Researcher: The surface this binder covers is a patch of strands and loops rich in aromatic side chains, on a bacterial PEP-CTERM protein-sorting domain-containing protein.

The target sequence is: MKAKQAFAAIALAGACATSQAWADIVWNWSYSGTGIQASGTLTTEDADADGFHLITAISGARNGDQITGLYPTGSAIPGNEPFALDNLIRFGPQGQITVHGFGFTTAAGGYANPFYADFFNPAIYMEVFTTAASYEELPITFTASVVPEPASILLLLAALGAAGWAGAGRRRGEHTPA

The starting minibinder, 71 residues long, is: DNMRQKLLDQAGMMLTMLRKRLEIAGGPDEDIDDAISTLEDIIDELENGPFDRELAQKAERVVADVGDFMQ

Predicted starting complex, target first:
Amino acid sequence: MKAKQAFAAIALAGACATSQAWADIVWNWSYSGTGIQASGTLTTEDADADGFHLITAISGARNGDQITGLYPTGSAIPGNEPFALDNLIRFGPQGQITVHGFGFTTAAGGYANPFYADFFNPAIYMEVFTTAASYEELPITFTASVVPEPASILLLLAALGAAGWAGAGRRRGEHTPA
Amino acid sequence: DNMRQKLLDQAGMMLTMLRKRLEIAGGPDEDIDDAISTLEDIIDELENGPFDRELAQKAERVVADVGDFMQ
Repeated sequence: MKAKQAFAAIALAGACATSQAWADIVWNWSYSGTGIQASGTLTTEDADADGFHLITAISGARNGDQITGLYPTGSAIPGNEPFALDNLIRFGPQGQITVHGFGFTTAAGGYANPFYADFFNPAIYMEVFTTAASYEELPITFTASVVPEPASILLLLAALGAAGWAGAGRRRGEHTPA
Repeated sequence: DNMRQKLLDQAGMMLTMLRKRLEIAGGPDEDIDDAISTLEDIIDELENGPFDRELAQKAERVVADVGDFMQ
């Protein structure tokens, strides 16, 4: 009876922690090239069957120009028709984004579409950047990595769960209402 | 089938990039026009012909050669 109740409480706290802590995945990203410096964070869903994560939000700056939003999946940034982007990202040392890439807008009226030009040998990352008056297509280096939830947050949740159940179980076990 | 579609995606992206370069140049460019024609021909073969090892190898060569030109 007591072991079953302690096991159920641990399982519930574990389930709550996992569902809450891991609903969205946050990544650090950056890329650079000639006259190009961009970096920030982005948020994705869990990976699909092919290991790609759909980007749902992005923030940061490009050349000091604030990023104002993610460009919609399935659309081409203005001036890059018909290249519809897919907003997909994955783990890996190379090919972290697809040949379609992801996109974002900037406060000064720019549109960026970094992508992986796998039709070159060697394959390279590139950026298409457009404004109302211009079109640039330049090579870049791109990196992104998942921001792990701090070990202290996970350890704290596990410790609060274990200590809370042990401490709350002693308090609750003596005086806990049904 | 995955290789056929990959080659079509690559060649199609390259074709679109070359057409954009031609528009930005503001006039005819024989080297860009030749690369465009080569990609159009291989895309037609990939879409309409039987996909076998010989066509795959030909398409890979076209993609590589046009890629070298574009870099």

Modeller: The structures are computed, and each change in binding reflects how a structure prediction model rates that variant's interface, with nothing measured. The binder's first helix makes most of the contacts, while its third helix and tail meet target F119 and F120.

Researcher: The binder's last residue, Q71, rests against target F120. What does Q to I at position 71 do to the interaction?

Modeller: Nothing notable; the predicted interaction holds. Isoleucine also meets F120, so that contact apparently needs no amide. The starting design remains our baseline for comparison.

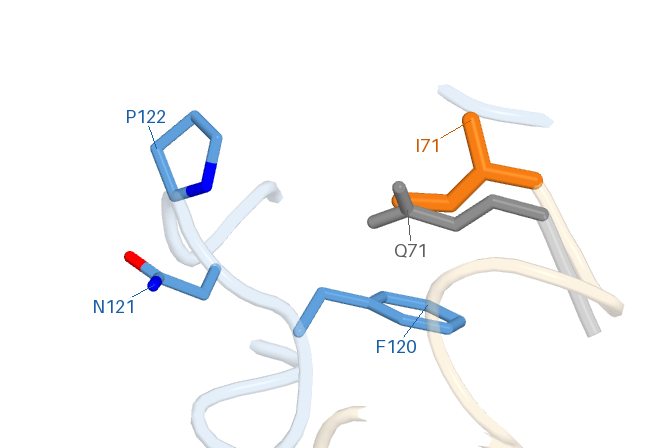
Q to I at position 71 near target F120, N121 and P122, with the old side chain gray, the new one orange and target residues blue. Dashes in these pictures mark polar contacts in a single prediction; the text goes by what most predictions agree on, which may be fewer bonds.

Researcher: In the first helix, I24 touches target Y135. Is I to V at position 24 bad news for binding?

Modeller: Neither good nor bad, as predicted, and the baseline stays. The shorter valine has no steady target contact, suggesting that isoleucine contributes little there.

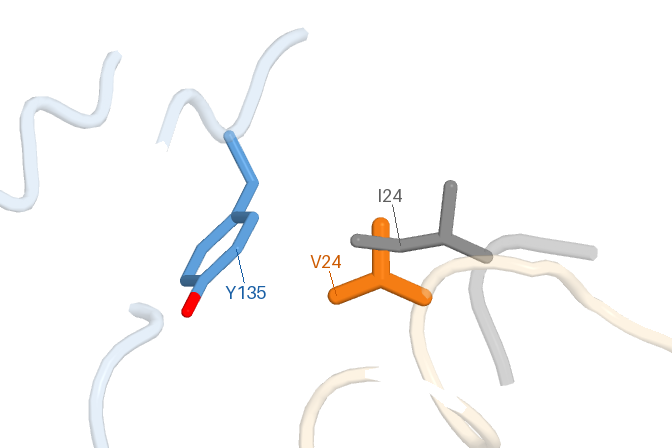
I to V at position 24, with target Y135.

Researcher: Binder K20 hydrogen-bonds to the target's G79 backbone and lies against Y135. In which direction does K to L at position 20 push binding?

Modeller: Sharply downward, in the prediction. The variant cannot be placed reliably on the target. Leucine's side chain cannot hydrogen-bond, which may matter beside a loop backbone.

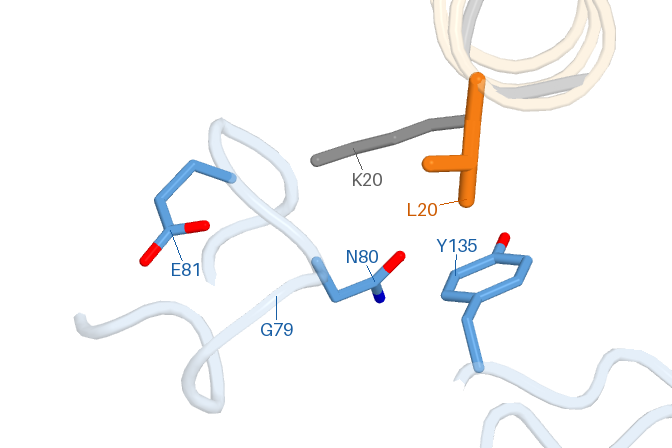
K to L at position 20, overlaid on the earlier design's pose, with target G79, N80, E81 and Y135.

Researcher: Back to I24 and its contact with target Y135. How does I to M at position 24 alter the interaction?

Modeller: The modelled interaction is greatly enhanced, and this variant becomes the baseline. Methionine still meets Y135, and its longer, flexible chain plausibly fits the ring better. Elsewhere, binder D9 and T16 gain contacts with target V99 and N80 respectively, while binder M17 loses target E137.

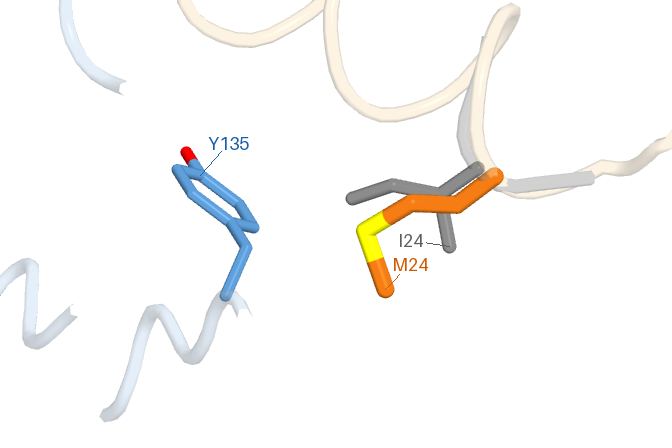
I to M at position 24, with target Y135.

Researcher: M13, in the first helix, now sits among target F83, V99, F115 and F119. What does M to F at position 13 do?

Modeller: It loosens the predicted interaction greatly, leaving no trustworthy pose. A rigid ring may not fit this hydrophobic hollow as a flexible chain does.

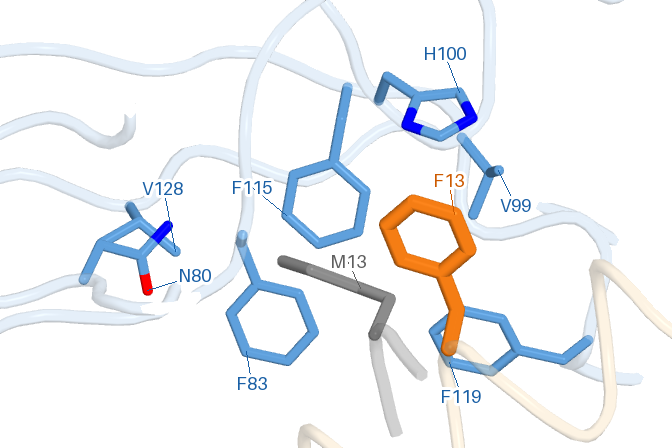
M to F at position 13, with target F83, V99, F115 and F119.

Researcher: Binder M24 leans on target Y135. Is M to F at position 24 bad news?

Modeller: Yes, very bad news for predicted binding. Phenylalanine still touches Y135, but binder T16 loses target N80, while binder M17 regains target E137 and K20 regains its G79 hydrogen bond. Perhaps the ring shifts how the helix sits.

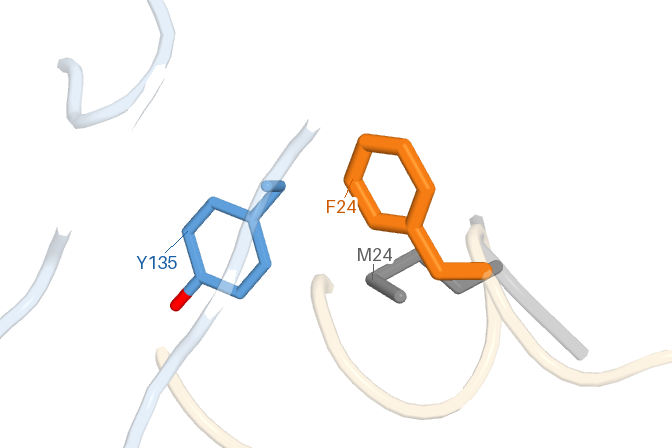
M to F at position 24, with target Y135.

Researcher: In this baseline, K20 touches only target Y135. Which way does K to G at position 20 push binding?

Modeller: Far downward, by the model, with no dependable placement. Glycine removes the side chain altogether and may also destabilize the helix.

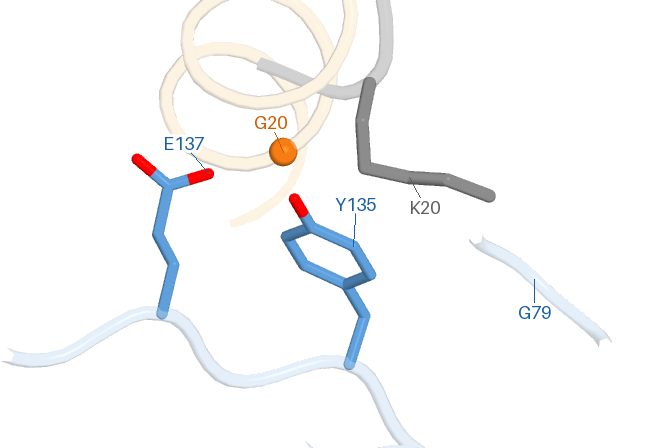
K to G at position 20, with target G79, Y135 and E137.

Researcher: How does M to Y at position 13, amid target F83, V99, F115 and F119, alter the interaction?

Modeller: The computed interaction is greatly diminished, and the pose is uncertain. Taken with phenylalanine, this suggests the hollow accommodates rings poorly, even with a polar tip.

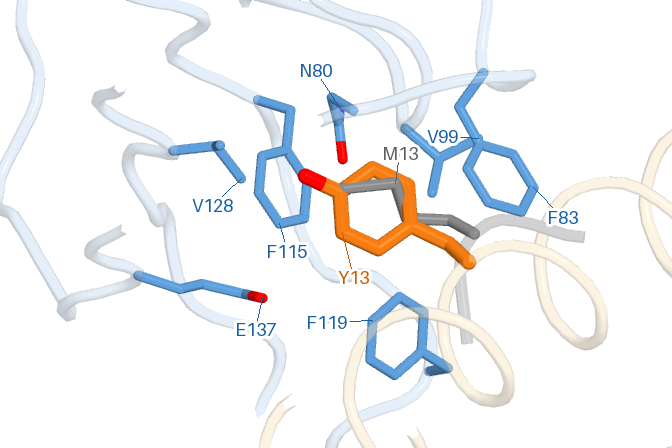
M to Y at position 13, with target F83, V99, F115 and F119.

Researcher: R21, on the first helix, forms a salt bridge with target E137. What does R to Y at position 21 do?

Modeller: It is predicted to loosen the interaction substantially. Tyrosine hydrogen-bonds to E137, which probably cannot replace the charge pairing. Binder K20 gains hydrogen bonds to the target backbone at G79 and E81, but binder D9 loses target V99 and H100.

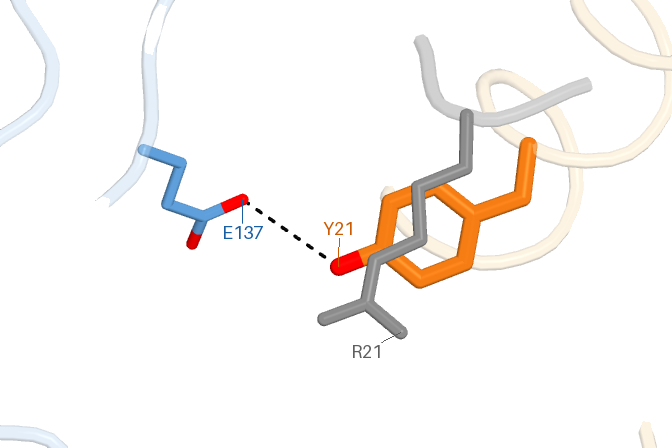
R to Y at position 21, with target E137.

Researcher: Is M to S at position 24, where methionine meets target Y135, bad news?

Modeller: Yes, expected binding is much weaker. Serine keeps no stable hold on the target and is probably too short and polar for the ring. Binder K20 recovers its bond to target G79, evidently without compensating.

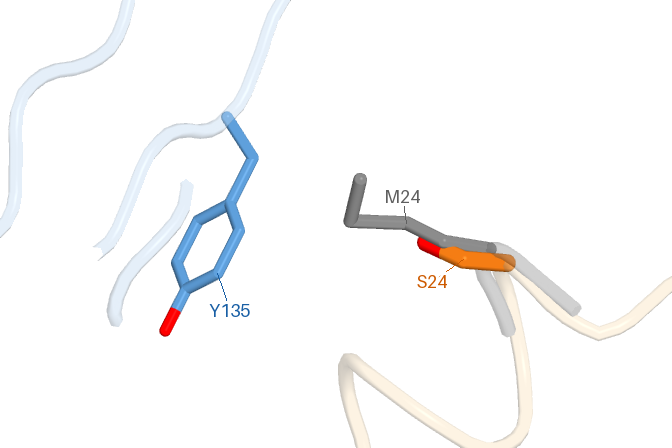
M to S at position 24, with target Y135.

Researcher: The binder's Q71 still touches target F120. In which direction does Q to Y at position 71 push binding?

Modeller: Steeply downward, in the prediction. No reliable pose emerges, so the contacts cannot explain why tyrosine is costly where isoleucine is tolerated in the starting design.

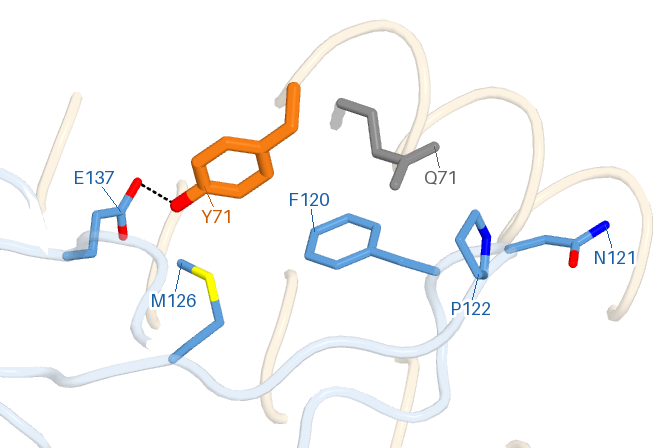
Q to Y at position 71, with target F120, N121 and P122.

Researcher: Binder M13 is surrounded by target F83, V99, F115 and F119. How does M to R at position 13 alter the interaction?

Modeller: The predicted interaction is greatly enhanced, and R13 joins M24 in the baseline. Arginine keeps those contacts and adds hydrogen bonds to target N113 and the backbone of V99 and H100. Its flexible stem likely stands in for methionine while its tip reaches polar partners. Binder K20 also regains its G79 bond, and binder D9 leaves target V99.

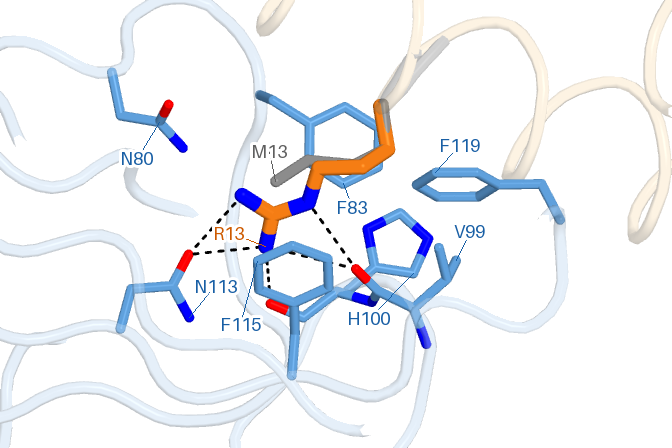
M to R at position 13, with target F83, V99, H100, N113, F115 and F119.

Researcher: With binder K20 again bonded to target G79 and touching Y135, what does K to S at position 20 do?

Modeller: Nothing notable; the modelled interaction holds, and lysine stays. Serine touches Y135 without the G79 bond, so that bond alone seems unable to explain the leucine and glycine results. A polar side chain may suffice, or R13 may make this baseline more forgiving.

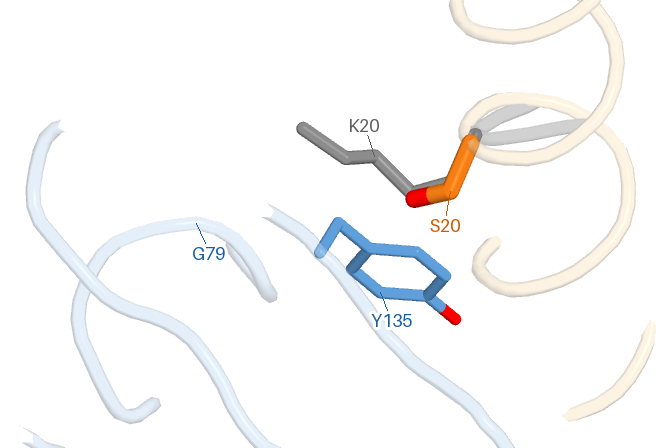
K to S at position 20, with target G79 and Y135.

Researcher: G12, in the first helix, only grazes target F83. Is G to S at position 12 bad news?

Modeller: Neither good nor bad for predicted binding, so the swap is not kept. Serine makes fuller contact with F83, apparently adding too little to matter.

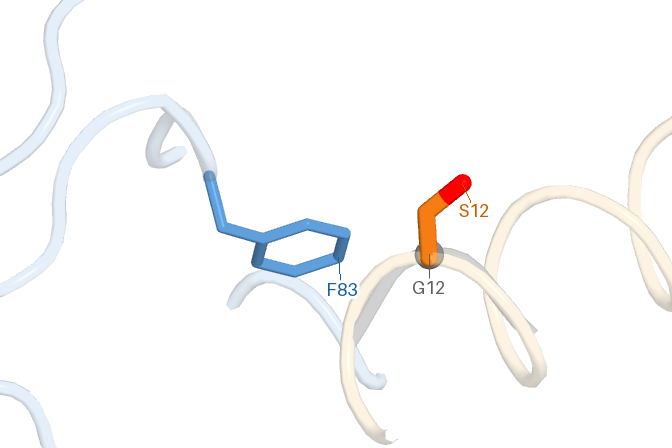
G to S at position 12, with target F83.

Researcher: M70, in the third helix, lies against target F120. Which way does M to T at position 70 push binding?

Modeller: Nowhere; computed binding stays put, as does the baseline. Threonine keeps the F120 contact, so a shorter chain seems sufficient, although binder M17 loses target F115.

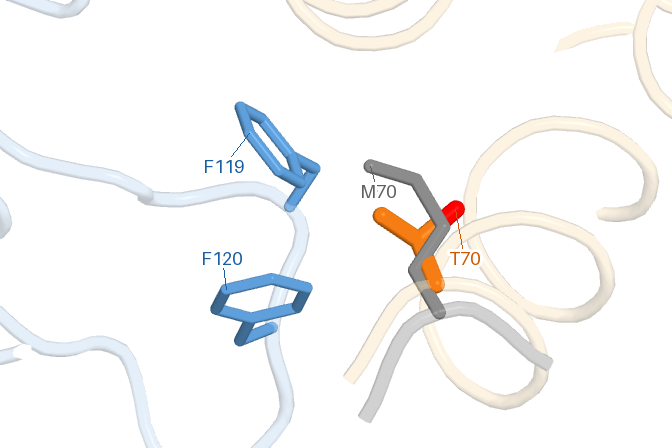
M to T at position 70, with target F119 and F120.

Researcher: How does M to L at position 70, against that same F120, alter the interaction?

Modeller: It leaves the predicted interaction essentially unaltered, and methionine stays. Leucine also meets F120, and M17 again loses F115. This position seems undemanding about shape.

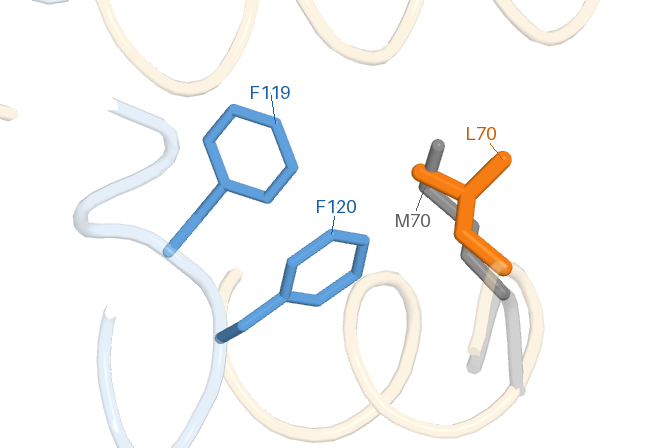
M to L at position 70, with target F119 and F120.

Researcher: Which design comes out best?

Modeller: The one carrying I to M at position 24 and M to R at position 13. Its interface is confidently modelled, and its predicted binding is far better than the starting design's.

Its sequence is: DNMRQKLLDQAGRMLTMLRKRLEMAGGPDEDIDDAISTLEDIIDELENGPFDRELAQKAERVVADVGDFMQ

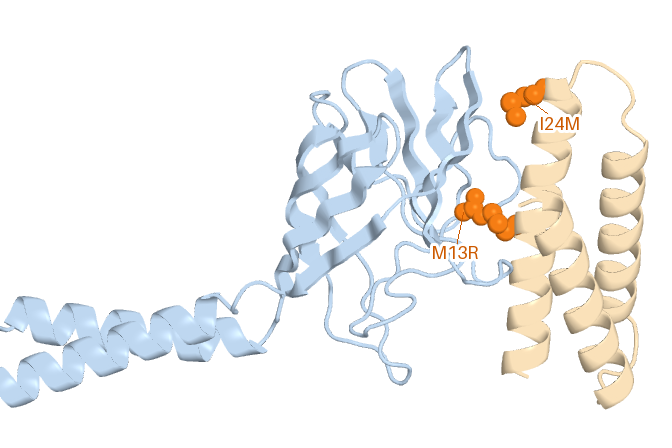
The whole final complex, with the target pale blue, the binder pale orange and the changed side chains, R13 and M24, as orange spheres.

Researcher: What does this target want from a binder?

Modeller: The predictions favor long, flexible side chains on the first helix. At position 13 that means arginine, filling the hydrophobic hollow and bonding to the target's N113 and nearby backbone. At 24 it means methionine against target Y135, and at 21 arginine paired with target E137. Position 20 suits lysine, or serine when R13 is present. Binder Q10, M14, M17 and V63 surround target F119, though no swap tests them.

Position 12 tolerates serine, and 70 tolerates threonine or leucine, without gain. The predictions disfavor leucine or glycine at 20, serine at 24, and every aromatic swap tried, at 13, 21, 24 and 71, despite the many rings on the target's own surface.